# Nanobody variants against a DUF934 domain-containing protein

The target was a DUF934 domain-containing protein, and the sequence used may represent one domain of it. The site combined helices and neighbouring loops, with a mix of hydrophobic and charged side chains.

Target sequence: MNNLIRLRDGVAEVCRDDPWQLLRELPDALPPGPLLLPLAAWLERRGEAGAAAPWLAPDDEVEALLPHFAELPLIAVDFPSFRDGRGYSLAYLLRVRLGWSGELRAVGDVLRDQLSHMRQCGFDAFAVREDKNVEDALKGLAGLSVLYGRSAIEPRPLFRRR

Starting binder, a 126-residue nanobody: QVQLVETGGGLVQPGGSLRLSCTASGFTLRDHPTRWVRQAPGKGLEWLSGIYSNSDTTTYADSVKGRFTISRDNAKNTLYLQMNSLQPDDTAVYFCAAHLVNELEFGGILDYRPYWGQGTQVTVSS

Structure prediction before any mutation:
Amino acid sequence: MNNLIRLRDGVAEVCRDDPWQLLRELPDALPPGPLLLPLAAWLERRGEAGAAAPWLAPDDEVEALLPHFAELPLIAVDFPSFRDGRGYSLAYLLRVRLGWSGELRAVGDVLRDQLSHMRQCGFDAFAVREDKNVEDALKGLAGLSVLYGRSAIEPRPLFRRR
Amino acid sequence: QVQLVETGGGLVQPGGSLRLSCTASGFTLRDHPTRWVRQAPGKGLEWLSGIYSNSDTTTYADSVKGRFTISRDNAKNTLYLQMNSLQPDDTAVYFCAAHLVNELEFGGILDYRPYWGQGTQVTVSS
Repeated sequence: MNNLIRLRDGVAEVCRDDPWQLLRELPDALPPGPLLLPLAAWLERRGEAGAAAPWLAPDDEVEALLPHFAELPLIAVDFPSFRDGRGYSLAYLLRVRLGWSGELRAVGDVLRDQLSHMRQCGFDAFAVREDKNVEDALKGLAGLSVLYGRSAIEPRPLFRRR
Repeated sequence: QVQLVETGGGLVQPGGSLRLSCTASGFTLRDHPTRWVRQAPGKGLEWLSGIYSNSDTTTYADSVKGRFTISRDNAKNTLYLQMNSLQPDDTAVYFCAAHLVNELEFGGILDYRPYWGQGTQVTVSS
């Protein structure tokens, strides 16, 4: 995907080599992977192409993915409009209630001004809308302290180490 | 230090029962989502059952529904998996896992990390 920002060890970086292709409408024959498929299509057709991962619509039930957490490479959440707040709730449920620990990617109408709040709701990857400058959007995360993240060998959060 | 320790594995005959325990240290088990996962020889990880954070809500994979029961004893900080009607296909290493979420006082997610136990072997054989 283009215009991707990822958090790596608490550091926000532009990712220029992301291989994932978002499909909103499904052709009869799926293109080669890796593909982001609508939840229902991922559940039914994920074996038809290379690597596949789901994207969640705002009304999707996140619990449908729980049996698959061990096999999922990532979960994406769609924002049909930057004004739509339902994706934040899905992210919070995935992280806090269900315990998704892999990549959680915001897709769709994703803008600079949402990124800080998206991060606080549990997103760690942000596919910024393609008509926007991703380096400018990265500034929306500039106020986050990378030191609040956990080190690779220390399981405790940094603020608990005081 | 955060730690999960599974116990209770062993050899059991087909149709038998076994209870696995997972004792948590370094965190409060109830405050975080927890689950049981297994890995059969030569296979990938299979999620079996989970309990939501701060809830009594439990979930099960179709393959174990009605045979396995997950529970949590908050006083002992321990997660359990009661396994009934065991079959040879249930032979695997069984892991407990927790997803620790650290939140800011006013509701933002600061950090999250999965933790796994070392696993306990369950063998179902005549």

Every structure and outcome here was computed, and none was verified by experiment. Numbering runs sequentially along each chain and follows no antibody scheme. Each mutant was made from, and compared with, the best design so far, called the incumbent.

## 1. Tyr112 to Pro, Arg113 to Asn

These CDR3 swaps were predicted to be severely damaging. Binder Tyr112 had hydrogen-bonded to target Arg95 and Asp124 and rested against Arg95 and Ser101, while binder Arg113 only grazed target Ala152. The mutant could not be placed reliably. Losing the tyrosine was a plausible cause, though the swaps were not separated. The starting design remained the incumbent.

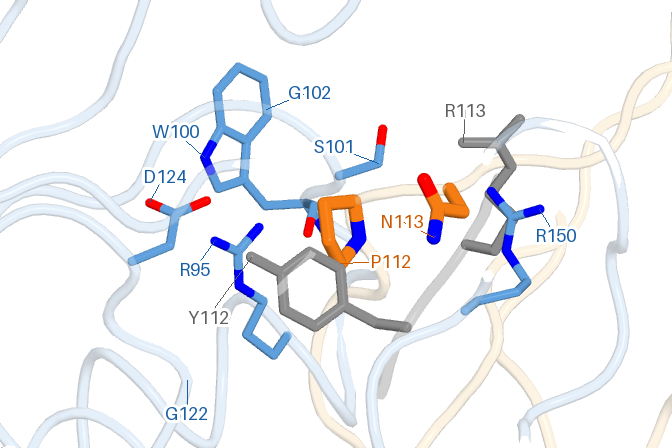
Tyr112 to Pro and Arg113 to Asn on the earlier pose near target Arg95, Ser101 and Asp124, with old side chains gray, new ones orange and target residues blue. These views use one predicted model apiece and draw its polar contacts as dashes; some don't hold up in repeat predictions, and the text doesn't count them.

## 2. Tyr112 to Glu, Arg113 to Pro

This pair was also predicted to be very damaging, and it was dropped. No dependable binding arrangement emerged. Glutamate lacks the ring that had lain against target Arg95 and might have repelled target Asp124, while proline could have distorted the loop.

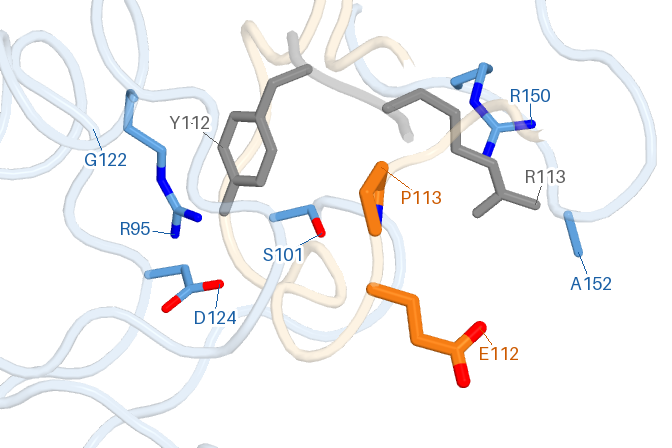
Tyr112 to Glu and Arg113 to Pro on the earlier pose, near target Arg95, Asp124 and Ala152.

## 3. Glu103 to Leu

The prediction for this CDR3 swap was strongly advantageous, and the mutant became the incumbent. Binder Glu103 had hydrogen-bonded to and pressed against target Tyr92, whereas leucine only brushed target Tyr92 and Val96.

As the binder shifted, its Tyr52 gained packing against target Arg97 and its Gly107 backbone bonded to target Tyr92, although its Ser53 lost a backbone hydrogen bond to Arg97. The benefit may have come from this resettling, or from removing a charge beside a partly hydrophobic surface.

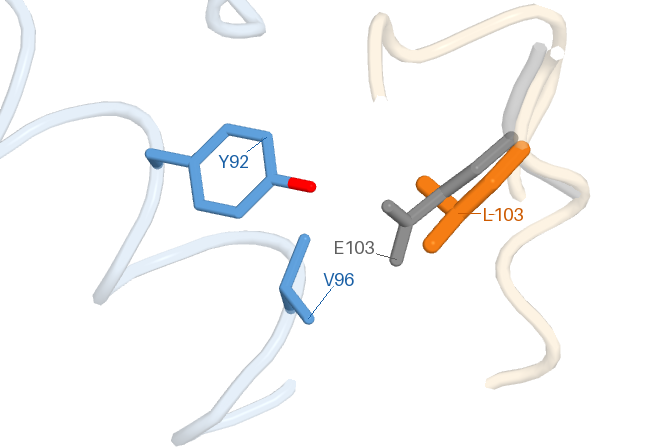
Glu103 to Leu beside target Tyr92 and Val96, with the old binder overlaid on the new pose.

## 4. Glu105 to Phe, Ile109 to Lys

Together these swaps were predicted to be highly damaging, so the incumbent stood. Binder Glu105 had made no lasting contact, but Ile109 had nestled against target Tyr92, Arg95 and Val96, with a main-chain hydrogen bond to target Gln120. The mutant's placement was uncertain. Lysine would have put a positive charge beside target Arg95 in place of a branched hydrophobic group, a likely but unisolated cause.

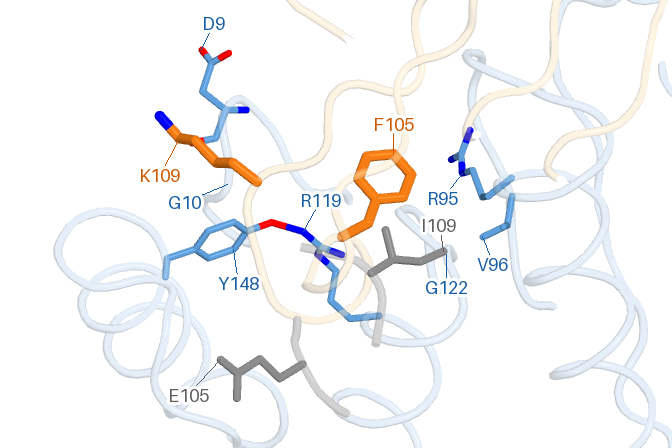
Ile109 to Lys and Glu105 to Phe on the earlier pose, with target Arg95, Val96 and Arg119.

## 5. Glu105 to Pro, Gly107 to Phe

This mutant was predicted to be damaging and was not kept. Binder position 105 still had no stable partner. The Gly107 backbone had bonded to target Tyr92; in the shifted complex, Phe107 bonded through its backbone to target Arg119 and leaned on target Leu147. The new contacts apparently did not make up for rearranging the loop.

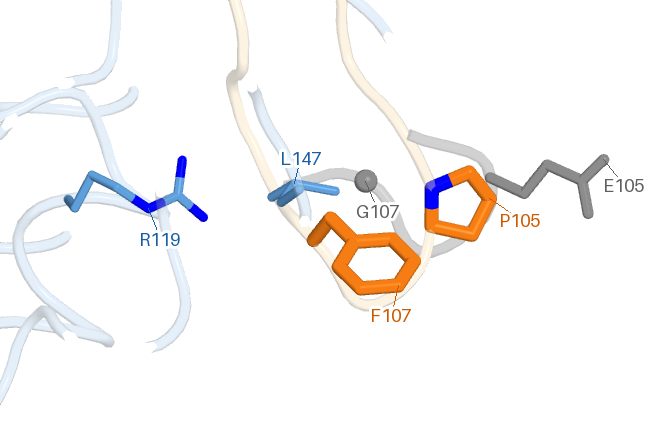
Gly107 to Phe and Glu105 to Pro with target Arg119 and Leu147, the old binder overlaid on the new pose.

## 6. Leu104 to Asp, Pro114 to Asp

Predicted to be advantageous, both swaps were carried forward. Binder Pro114 had simply rested against target Ser101, whereas Asp114 hydrogen-bonded to it. Binder position 104 gave up its packing against target Leu147.

The binder also moved: its framework Leu45 reached target Ala70, and its Arg35 lost hydrogen bonds to the backbone of target Leu98 and Gly99. A polar partner for the serine was a reasonable explanation, but neither swap was tested alone.

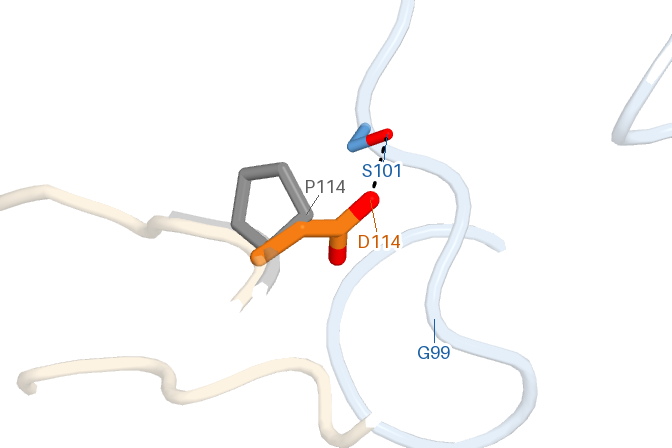
Pro114 to Asp beside target Gly99 and Ser101.

## 7. Tyr52 to Ile

This CDR2 swap was predicted to be tolerated, with no clear change, and the incumbent was retained. Isoleucine lay against target Arg97 and Leu98 as tyrosine had, suggesting that this packing needed no aromatic ring. A shift separated binder Leu45 from target Ala70 and broke the bond from binder His99 to the target Trp100 backbone, at no evident net cost.

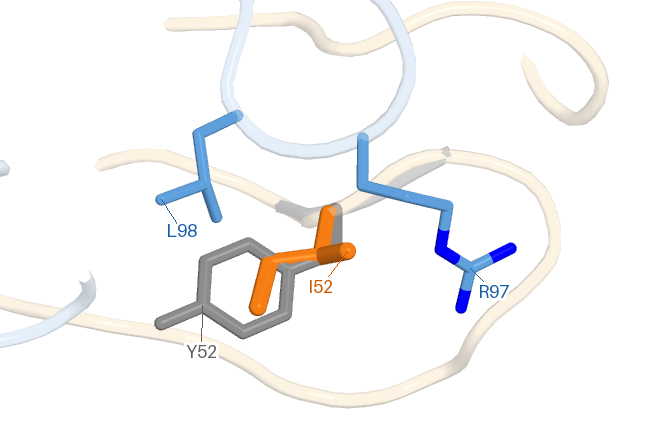
Tyr52 to Ile beside target Arg97 and Leu98, with the old binder overlaid on the new pose.

## 8. Thr59 to Asp

A severely damaging effect was predicted for this CDR2 swap, which was discarded. Binder Thr59 had sat against target Leu66, while aspartate formed a salt bridge with target Arg97. The binder moved, and its Pro33, Leu45 and His99 lost contacts with target Leu98, Ala70 and Trp100, respectively. The salt bridge seemed a poor exchange for hydrophobic packing and may have drawn the binder out of position.

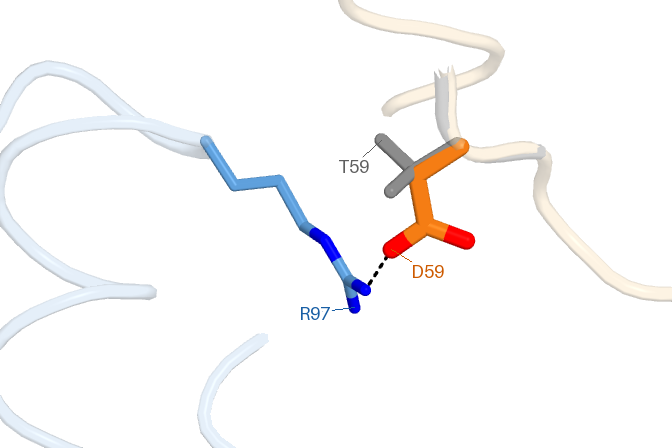
Thr59 to Asp beside target Arg97, with the old binder overlaid on the new pose.

## 9. Tyr52 to Asn, His99 to Tyr

The combination was predicted to be very damaging, leaving the incumbent in place. Binder His99, in CDR3, had hydrogen-bonded to the backbone of target Arg95, Gly99 and Trp100 and fitted against Gly99 and Ser101. Binder Tyr52 had covered target Arg97 and Leu98.

No trustworthy complex was obtained. Tyrosine may have been too large for histidine's niche, and asparagine offered less nonpolar surface at position 52. Either could have been responsible.

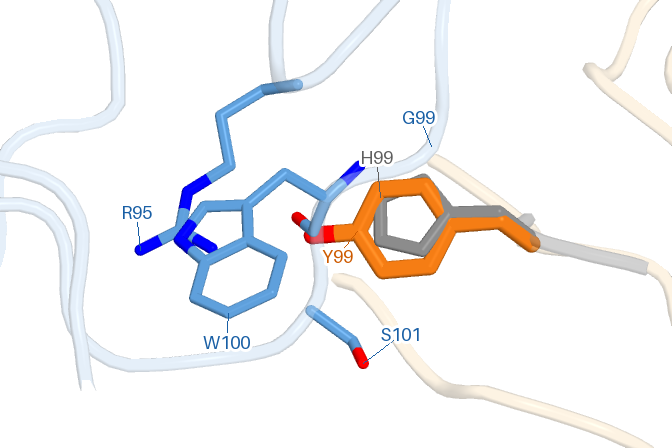
His99 to Tyr among target Arg95, Gly99, Trp100 and Ser101.

## 10. Glu105 to Pro

On its own, this swap was predicted to be tolerated but brought no gain, and it was not adopted. Neither residue held a contact with the target, though a shift parted binder Leu45 from target Ala70. The result pointed to Gly107 to Phe as the likelier problem in mutant 5, although the incumbent had since changed.

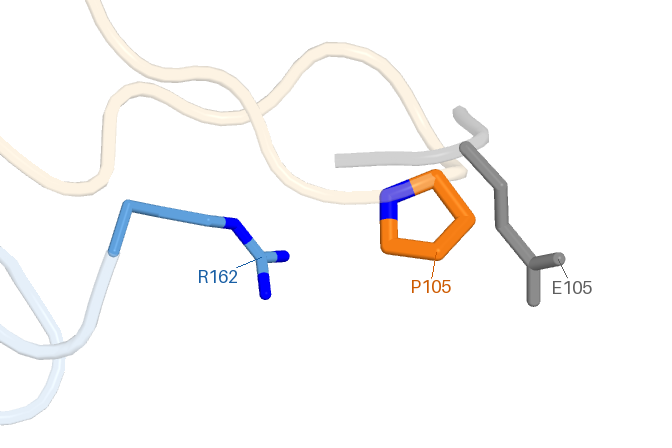
Glu105 to Pro, shown with target Arg162.

## 11. His32 to Tyr, Tyr52 to Ile

This pair was predicted to be advantageous and gave the new incumbent. Binder Ile52 kept the packing against target Arg97 and Leu98, while CDR1 position 32 had no persistent contact before or after. The binder shifted and shed the same Leu45 and His99 contacts as in mutant 7.

Because Tyr52 to Ile alone had been neutral, the gain appeared to need Tyr32, by itself or together with Ile52. The contacts did not explain why.

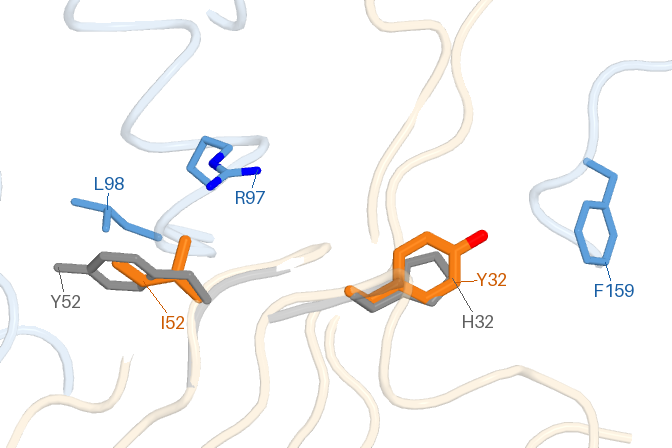
Tyr52 to Ile and His32 to Tyr with target Arg97, Leu98 and Phe159, the old binder overlaid on the new pose.

## 12. Thr59 to Tyr, Gly107 to Val

The predicted effect was heavily damaging, and neither swap was kept. Binder Tyr59 still met target Leu66, but Val107 lay against target Leu147 in place of glycine's backbone bond to target Tyr92. In the altered complex, binder Ile109 lost its packing against target Tyr92, Arg95 and Val96.

As in mutant 5, a side chain at 107 may have disfavored a loop shape available to glycine. A contribution from Tyr59 could not be excluded.

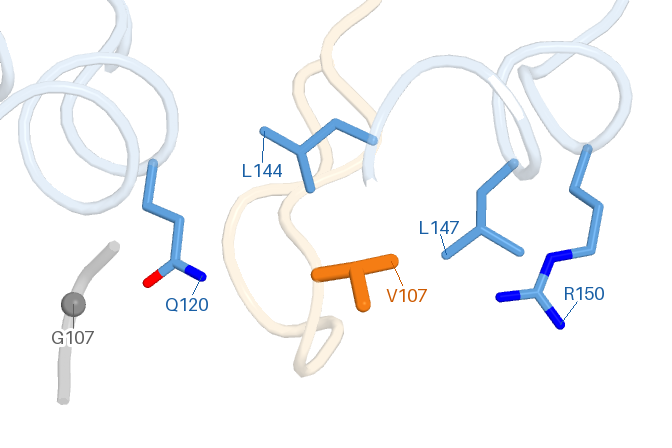
Gly107 to Val near target Gln120 and Leu147, with the old binder overlaid on the new pose.

## 13. Leu100 to Asp, Leu110 to His

These CDR3 swaps were predicted to be severely damaging and were set aside. Binder Leu100 had had no stable target partner, and Leu110 had only skimmed target Leu147 and Tyr148, yet the mutant could not be positioned with confidence. Such sparse contacts did not account for the loss. One or both leucines may have supported the loop's own fold.

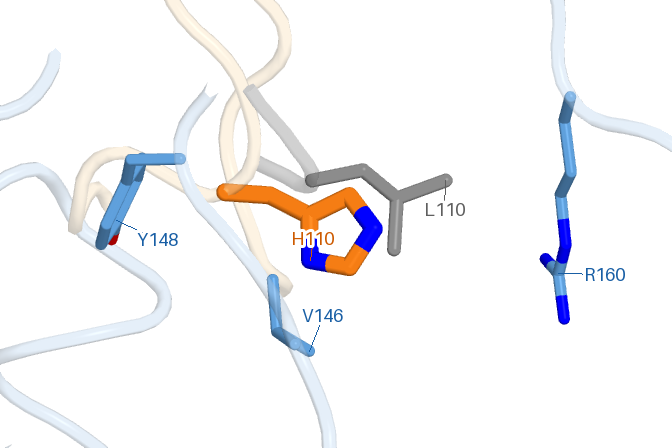
Leu110 to His on the earlier pose, near target Val146, Tyr148 and Arg160.

## 14. Glu105 to Pro, Asp111 to Ser

The mutant was predicted to be tolerated, about level with the incumbent, which stayed. Binder position 105 again lacked a steady partner, and Ser111 lost the light touch that Asp111 had made on target Tyr148 and Gly149. The binder shifted, but those marginal contacts appeared dispensable.

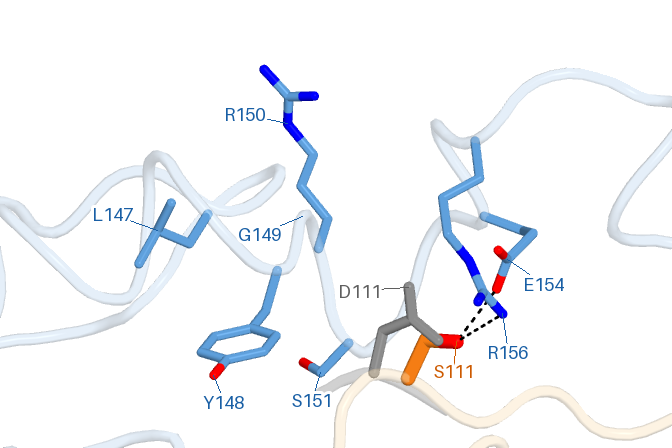
Asp111 to Ser near target Tyr148, Gly149 and Arg150.

## 15. Asn102 to Asp, Glu105 to Asp

These swaps were predicted to be neutral, and the incumbent was unchanged. The binder moved, but neither position engaged the target consistently before or after, which may explain why the extra negative charge mattered little.

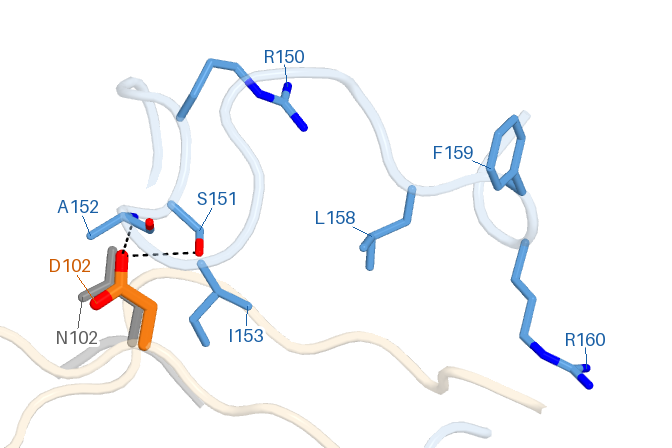
Asn102 to Asp, shown with target Arg150, Phe159 and Arg160.

## The best design and what the target favored

Mutant 11 was the best overall, predicted to be far better than the start and to form a confidently modelled interface. It carried His32 to Tyr, Tyr52 to Ile, Glu103 to Leu, Leu104 to Asp and Pro114 to Asp.

Final sequence: QVQLVETGGGLVQPGGSLRLSCTASGFTLRDYPTRWVRQAPGKGLEWLSGIISNSDTTTYADSVKGRFTISRDNAKNTLYLQMNSLQPDDTAVYFCAAHLVNLDEFGGILDYRDYWGQGTQVTVSS

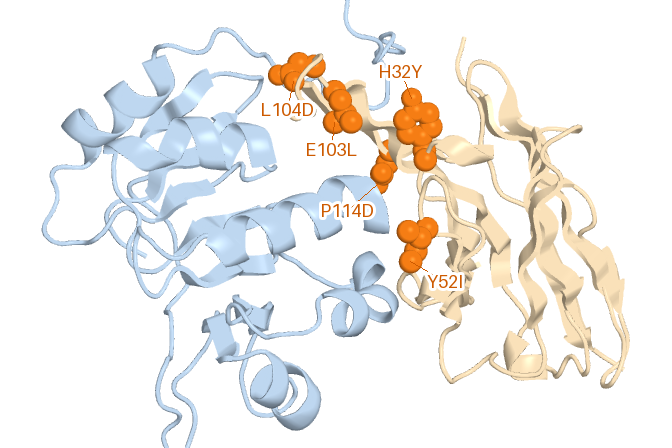
The whole final complex, with the target pale blue, the binder pale orange and side chains that differ from the start as orange spheres.

The predictions favored nonpolar cover for the target stretch from Tyr92 to Gly99, supplied by binder Pro33, Val101, Ile109 and either Ile or Tyr at 52. Binder Trp47 and Thr59 extended that cover to target Leu66. Hydrogen bonds completed the fit: binder Ser53 and His99 engaged the target backbone, the binder Gly107 backbone reached target Tyr92, and binder Tyr112 bridged target Arg95 and Asp124.

Within the binder, the predictions preferred leucine to glutamate at 103, the clearest single gain. They also favored the aspartate pair at 104 and 114, the latter bonding to target Ser101, and Tyr32 alongside Ile52. Binder positions 102, 105 and 111 accepted some changes without benefit.

The predictions argued against aspartate at binder position 59, even with its salt bridge. On the less certain evidence of paired swaps, they also favored keeping glycine at 107, histidine at 99 and tyrosine at 112, and avoiding charged or polar replacements for Leu100, Ile109 and Leu110.